Side-chain replacements in a minibinder against a thioesterase domain-containing protein

The target was a thioesterase domain-containing protein from Alphaproteobacteria.

Target sequence: MHPAFICRHKVGFAHCDPAGIVFYPRYFEMVNATVEEWFETGLGCGFAQLHGPMQAAVPTVSLKVDFKRPSRLGDVLMFALFVGRVGRSSLDLQIEMTGENDPAGQSRLTATLTLVFTQKGITGATPWPENLRAKLESKITRQDHHDT

Starting binder sequence: GKTVKVIFDIEDPNVPASGKPVEPGQQIDIKLYVDKKGKIKMEVVVESEDDVEAEDLIAIAKTLFVLVRAIVLKQWGQDGLDHMRNVLLSLQN

A model of the two together, with the target as the first chain:
Amino acid sequence: MHPAFICRHKVGFAHCDPAGIVFYPRYFEMVNATVEEWFETGLGCGFAQLHGPMQAAVPTVSLKVDFKRPSRLGDVLMFALFVGRVGRSSLDLQIEMTGENDPAGQSRLTATLTLVFTQKGITGATPWPENLRAKLESKITRQDHHDT
Amino acid sequence: GKTVKVIFDIEDPNVPASGKPVEPGQQIDIKLYVDKKGKIKMEVVVESEDDVEAEDLIAIAKTLFVLVRAIVLKQWGQDGLDHMRNVLLSLQN
């Protein structure tokens, strides 16, 4: 399974408690930053473009996080983003966080998110614009070459 | 193991935050919804594989609510709660 996007975050002093362990709200900020970076650099449609010219937003409406192993000051953390389902107005994502030297498939944290597409002045969630929807669908996580 | 569910009103500014850490083997589930009275609620479920005090898990939920509330209020601006309410209601149908 190949991620649609990967980014790195180095753990600095500001992320940590006095024992040098990452304080968990900092992970939520890093997860949010990973999604934002993906829209900008991976999809070519960053939040400045969404909120400004498009008068749109992609708020998160649900989030589930499993905490498996701690992270410490000086660690380089890898955030791998996977696209699950692209609904009419929604997007299901999974993020797996590892240390840069961790074994593959052994995450320290996993997050699952549901985002919705909205536009200012329109009541409720709105369908993804067709060009953006096409980009999202092209990033859906696929198994190997045997697609059934 | 221990599980707590805490339901917050997104407009409540008085929830105290703490520095209580999350431990390995714990899980947090956050959902936003509009209740039958039209209030935007955040449901936070904190689960631990270990047998811990409920008050520790509640403290984790409170800190997370404070963070998420601050993000939501900043991101959606002056009219954000009304827009958010309409979006959430549209998803619940």

All structures and outcomes described here were predicted by a model, and none was measured in an experiment.

The first variant combined the binder replacements Q75F and L91A, and it scored below the starting design, which remained the parent. In helix 1, phenylalanine rested against target H51, which glutamine had only grazed. In helix 2, alanine gave up leucine's contacts with target V61 and V116. A methyl group may be too short to reach these valines, although either replacement could have caused the decline.

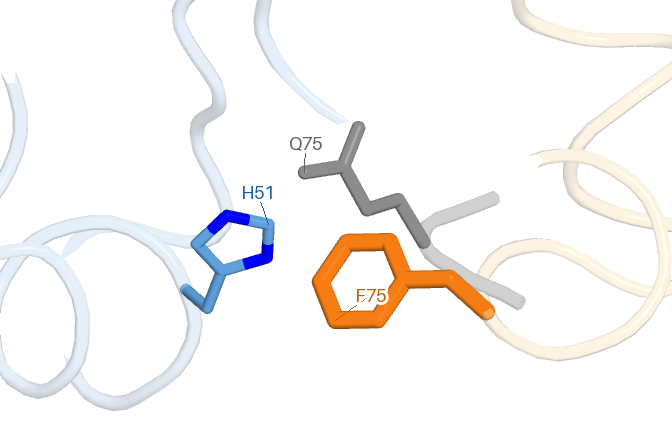
Binder Q75F beside target H51, with the old side chain in gray, the new one in orange and the target in blue. Throughout, dashed lines are the polar contacts of just the one model drawn; the text counts only contacts that most of the models share.

With K20G and L64R, computed binding went down. Binder loop position 20 hardly met the target in either form. In helix 1, arginine kept leucine's contact with target Y24 but lost target F28, and binder I60 lost its backbone hydrogen bond to target Y24. A long, charged side chain probably suited this aromatic patch poorly.

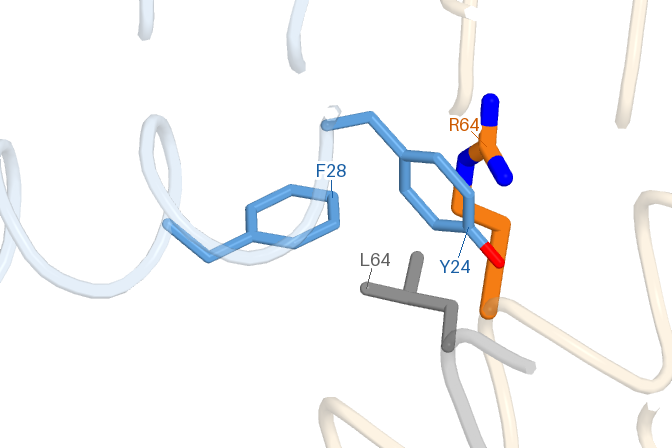
Binder L64R with target Y24 and F28.

The predicted effect of D29M with L91I was neutral. On strand 2, methionine only skimmed target K64, against which aspartate had packed. Isoleucine preserved the contacts with target V61 and V116, as might be expected of an exchange between similar hydrophobic residues. Neither replacement was kept.

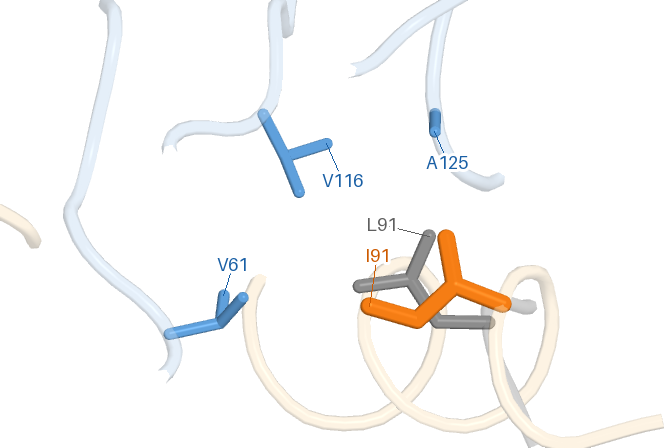
Binder L91I with target V61, V116 and A125.

G19V and I60V together scored about level with the parent and were set aside. Valine at binder loop position 19 made fuller contact with target F23 than glycine had. In helix 1, V60 still lay against target Y24, but without the backbone hydrogen bond.

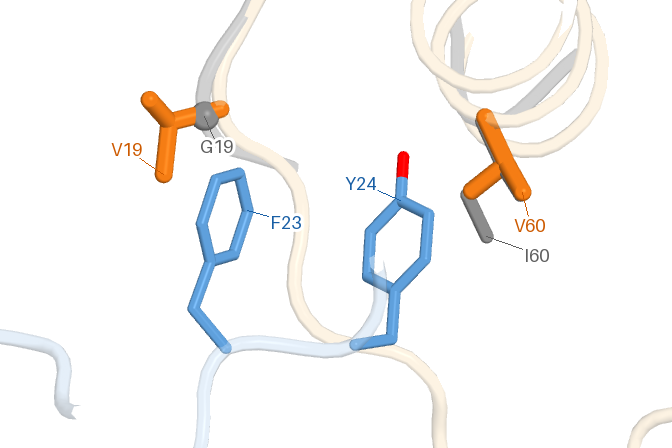
Binder I60V and G19V with target F23 and Y24.

Pairing L67F with L91V was predicted to strengthen binding. In helix 1, leucine had touched target P25, whereas phenylalanine reached target F23 as well. Binder V91 held on to target V116 but no longer reached V61. Aromatic rings pack well against proline and other rings, which may explain the gain, though neither replacement was tested alone. Both passed into the new parent.

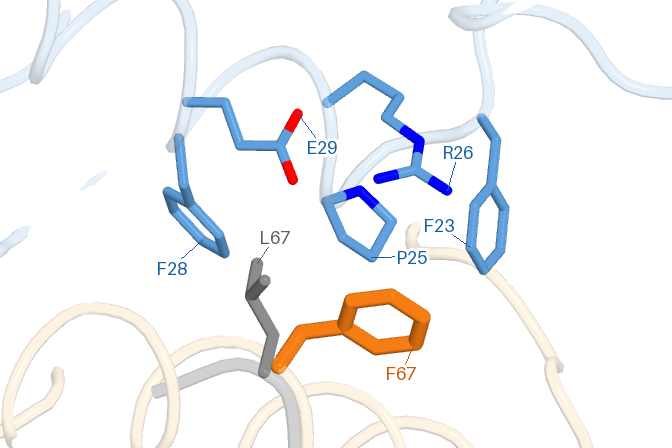
Binder L67F with target F23, P25, R26, F28 and E29.

Computed binding stayed about the same with F67Y and D79E, so the parent was retained. Tyrosine covered target F23 and P25 as phenylalanine had, and glutamate, further along helix 1, met target K120 as aspartate had. Each preserved the basic chemistry of its position, aromatic at one and acidic at the other.

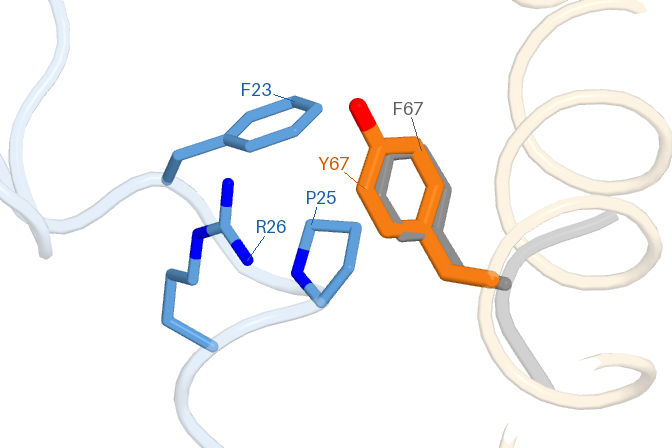
Binder F67Y with target F23, P25 and R26.

The helix 2 replacements N86T and V87Q were expected to reduce affinity and were dropped. Threonine only brushed target T123, where asparagine had packed. Glutamine formed a hydrogen bond to the backbone of target I122 but lost valine's contacts with target G124 and A125. A compact side chain may fit better against these small loop residues.

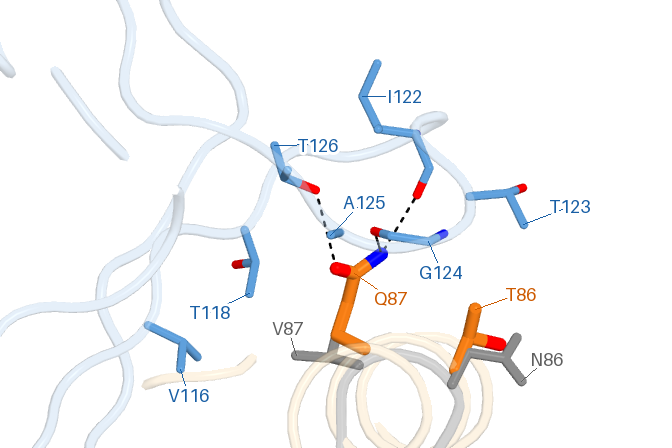
Binder V87Q and N86T with target T118, I122, T123, G124 and A125.

For V22S with I71A, the predicted effect was negative, and the parent stood. Serine in the binder loop kept valine's contact with target Y24 but lost target F67. In helix 1, isoleucine had leaned on target F28, while alanine merely grazed target N32. Both replacements withdrew hydrophobic surface from aromatic residues, a plausible reason for the decline.

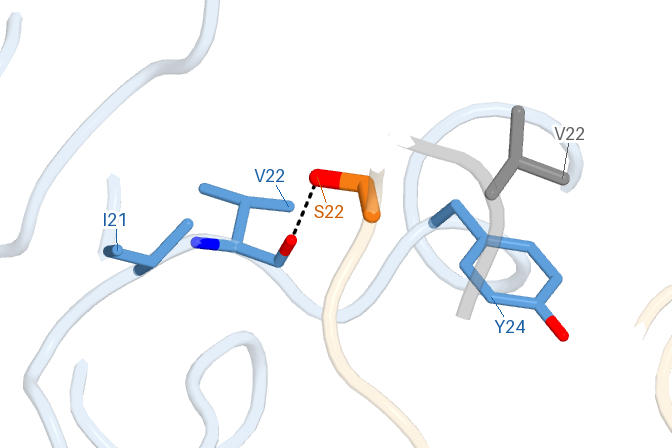
Binder V22S with target I21, V22 and Y24, the old binder laid onto the new pose.

Q75I alone was predicted to weaken binding and was not kept. In the parent, this helix 1 glutamine lay against target P59 and formed hydrogen bonds to target N32 and to the side chain and backbone of target T60. Isoleucine, whose side chain cannot make such bonds, retained only a faint touch on target P59. The site therefore appeared to favor a polar group with some reach.

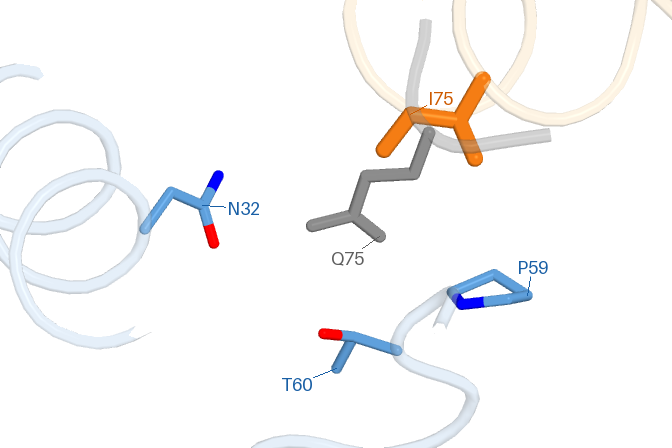
Binder Q75I with target N32, P59 and T60.

A variant carrying Q27S and D79F scored above the parent. On strand 2, serine contacted target D66 just as glutamine had. Aspartate had met only target K120, whereas phenylalanine also spread across target Q55, A56 and A57. Covering this loop may have been worth more than placing a negative charge near the lysine, although a contribution from serine could not be excluded. Both replacements were carried forward.

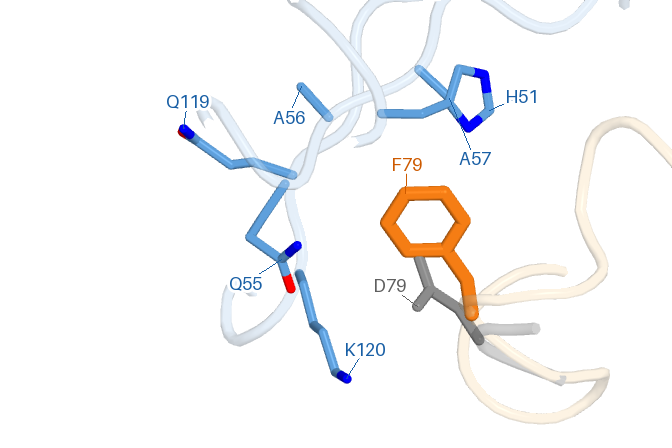
Binder D79F with target H51, Q55, A56, A57, Q119 and K120.

With the single replacement L64S, computed binding went up, and this variant became the parent. Leucine had packed against target Y24 and F28. Serine stayed in touch with F28 and formed side-chain and backbone hydrogen bonds to Y24, while binder I28 and I71 gained contact with target F28. A small polar residue may have satisfied the tyrosine and let its neighbors settle closer, which the much longer arginine apparently could not do.

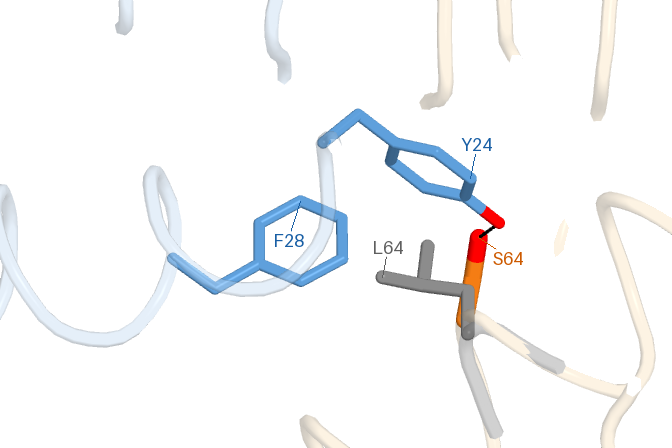
Binder L64S with target Y24 and F28.

E23H with I60L was expected to leave affinity about where it was, and neither was adopted. Binder loop position 23 remained at the fringe of target F67. Leucine reproduced isoleucine's packing and backbone hydrogen bond with target Y24, so the interface hardly changed.

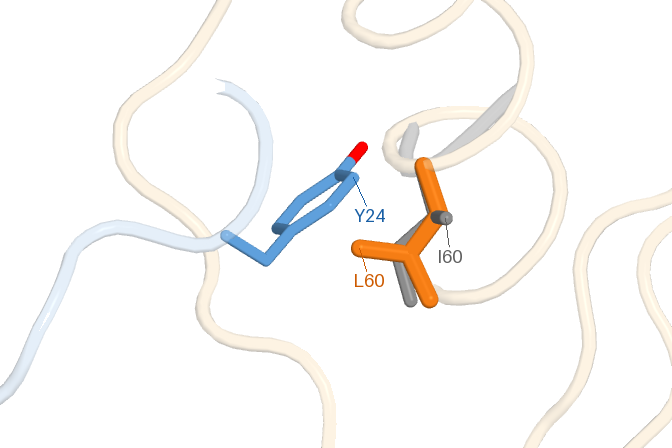
Binder I60L beside target Y24.

Replacing two glycines, as G19Y and G25F, had no clear predicted effect, and the parent stayed. Tyrosine made firmer contact with target F23, to no evident benefit, much as valine had earlier. On strand 2, phenylalanine kept glycine's hydrogen bond to target F67, a bond between backbones that needs no side-chain atoms.

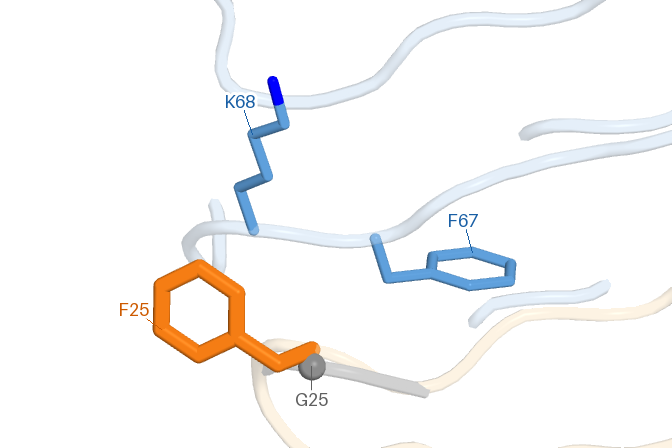
Binder G25F with target F67 and K68.

The strand 2 variant D29E with L32I scored on a par with the parent and was not taken further. Glutamate kept an acidic group against target K64, and isoleucine maintained leucine's backbone pairing with target V61. These conservative replacements seemed to be tolerated without adding anything.

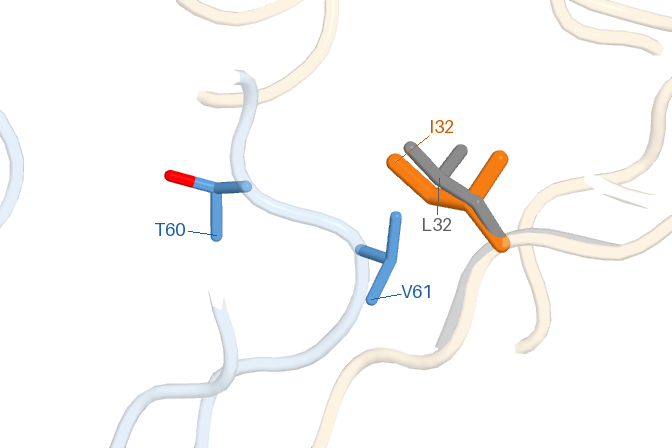
Binder L32I with target T60 and V61.

On the same strand, I28W and D29L were predicted to weaken binding and were discarded. Tryptophan kept isoleucine's contacts with target Y24, F28 and F67 and added packing against target L63 and V65, while leucine still met target K64. However, binder S64 lost its side-chain hydrogen bond to target Y24 and its contact with target F28. The large ring may have crowded this site, and removing the charge beside the lysine may also have mattered.

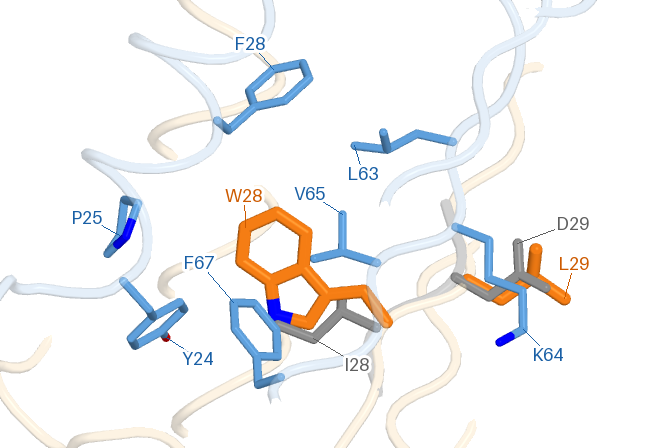
Binder I28W and D29L with target Y24, F28, L63, K64, V65 and F67.

When L32D was combined with I60V, computed binding went down sharply, and the parent was kept. Binder L32 had paired with the backbone of target V61, and binder I60 had rested on target Y24. The variant could not be placed reliably on the target, so no new contacts could explain the result. Because I60V had been tolerated in an earlier pair, suspicion fell on aspartate, which is charged and forms strands poorly.

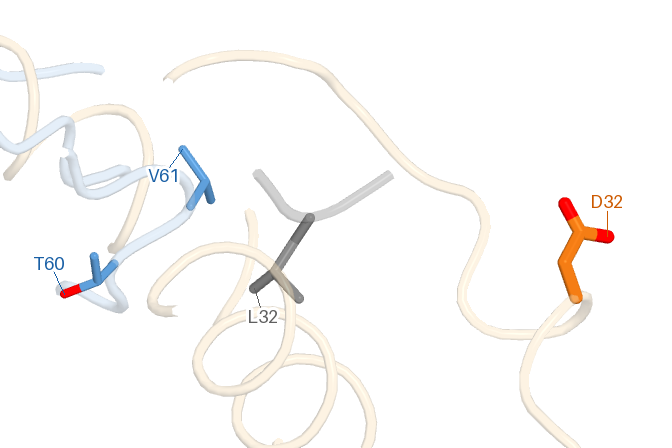
Binder L32D with target T60 and V61, the variant laid onto the parent's pose.

I30N with W76M scored about the same as the parent and was not adopted. On strand 2, asparagine preserved the backbone pairing with target L63 and added a side-chain hydrogen bond to that backbone. In helix 1, methionine took over tryptophan's contact with target P59. Binder S64 lost its side-chain hydrogen bond to target Y24, suggesting that this bond was dispensable or that gains elsewhere offset it.

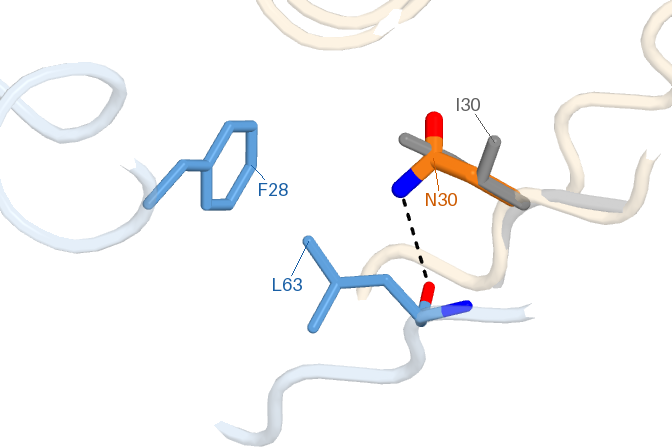
Binder I30N with target F28 and L63.

The best design overall carried Q27S, L64S, L67F, D79F and L91V. It scored far above the starting design, and its interface was predicted with confidence.

Final binder sequence: GKTVKVIFDIEDPNVPASGKPVEPGQSIDIKLYVDKKGKIKMEVVVESEDDVEAEDLIAIAKTSFVFVRAIVLKQWGQFGLDHMRNVLLSVQN

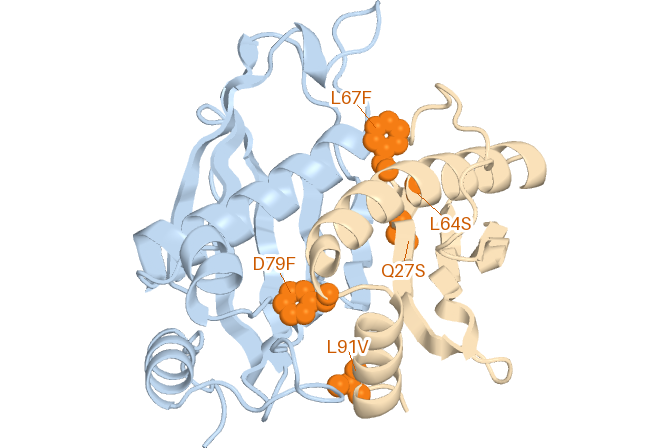
The whole final complex, with the target in pale blue, the binder in pale orange and the side chains that differ from the start as orange spheres.

Taken together, the predictions favored a binder whose strand 2 paired, through the backbone of positions 25, 26, 28, 30 and 32, with target F67, V65, L63 and V61. Around the target's aromatic patch of F23, Y24 and F28, they favored medium-sized hydrophobic side chains at binder positions 22, 28, 60 and 71, a small polar serine at 64 and an aromatic ring at 67. Further along the binder, the preferred residues were glutamine at 75 for hydrogen bonds to target N32 and T60, and phenylalanine at 79 to cover the target loop from Q55 to A57. In helix 2, binder H83 bonded to target T118, a compact valine at 87 fitted target G124 and A125, and a branched hydrophobic residue at 91 met target V116.

The predictions disfavored a hydrophobic residue at binder position 75. Less certainly, since the evidence came from paired replacements, they also argued against aspartate at 32, arginine at 64, tryptophan at 28, glutamine at 87, and shrinking positions 22, 71 or 91 to serine or alanine.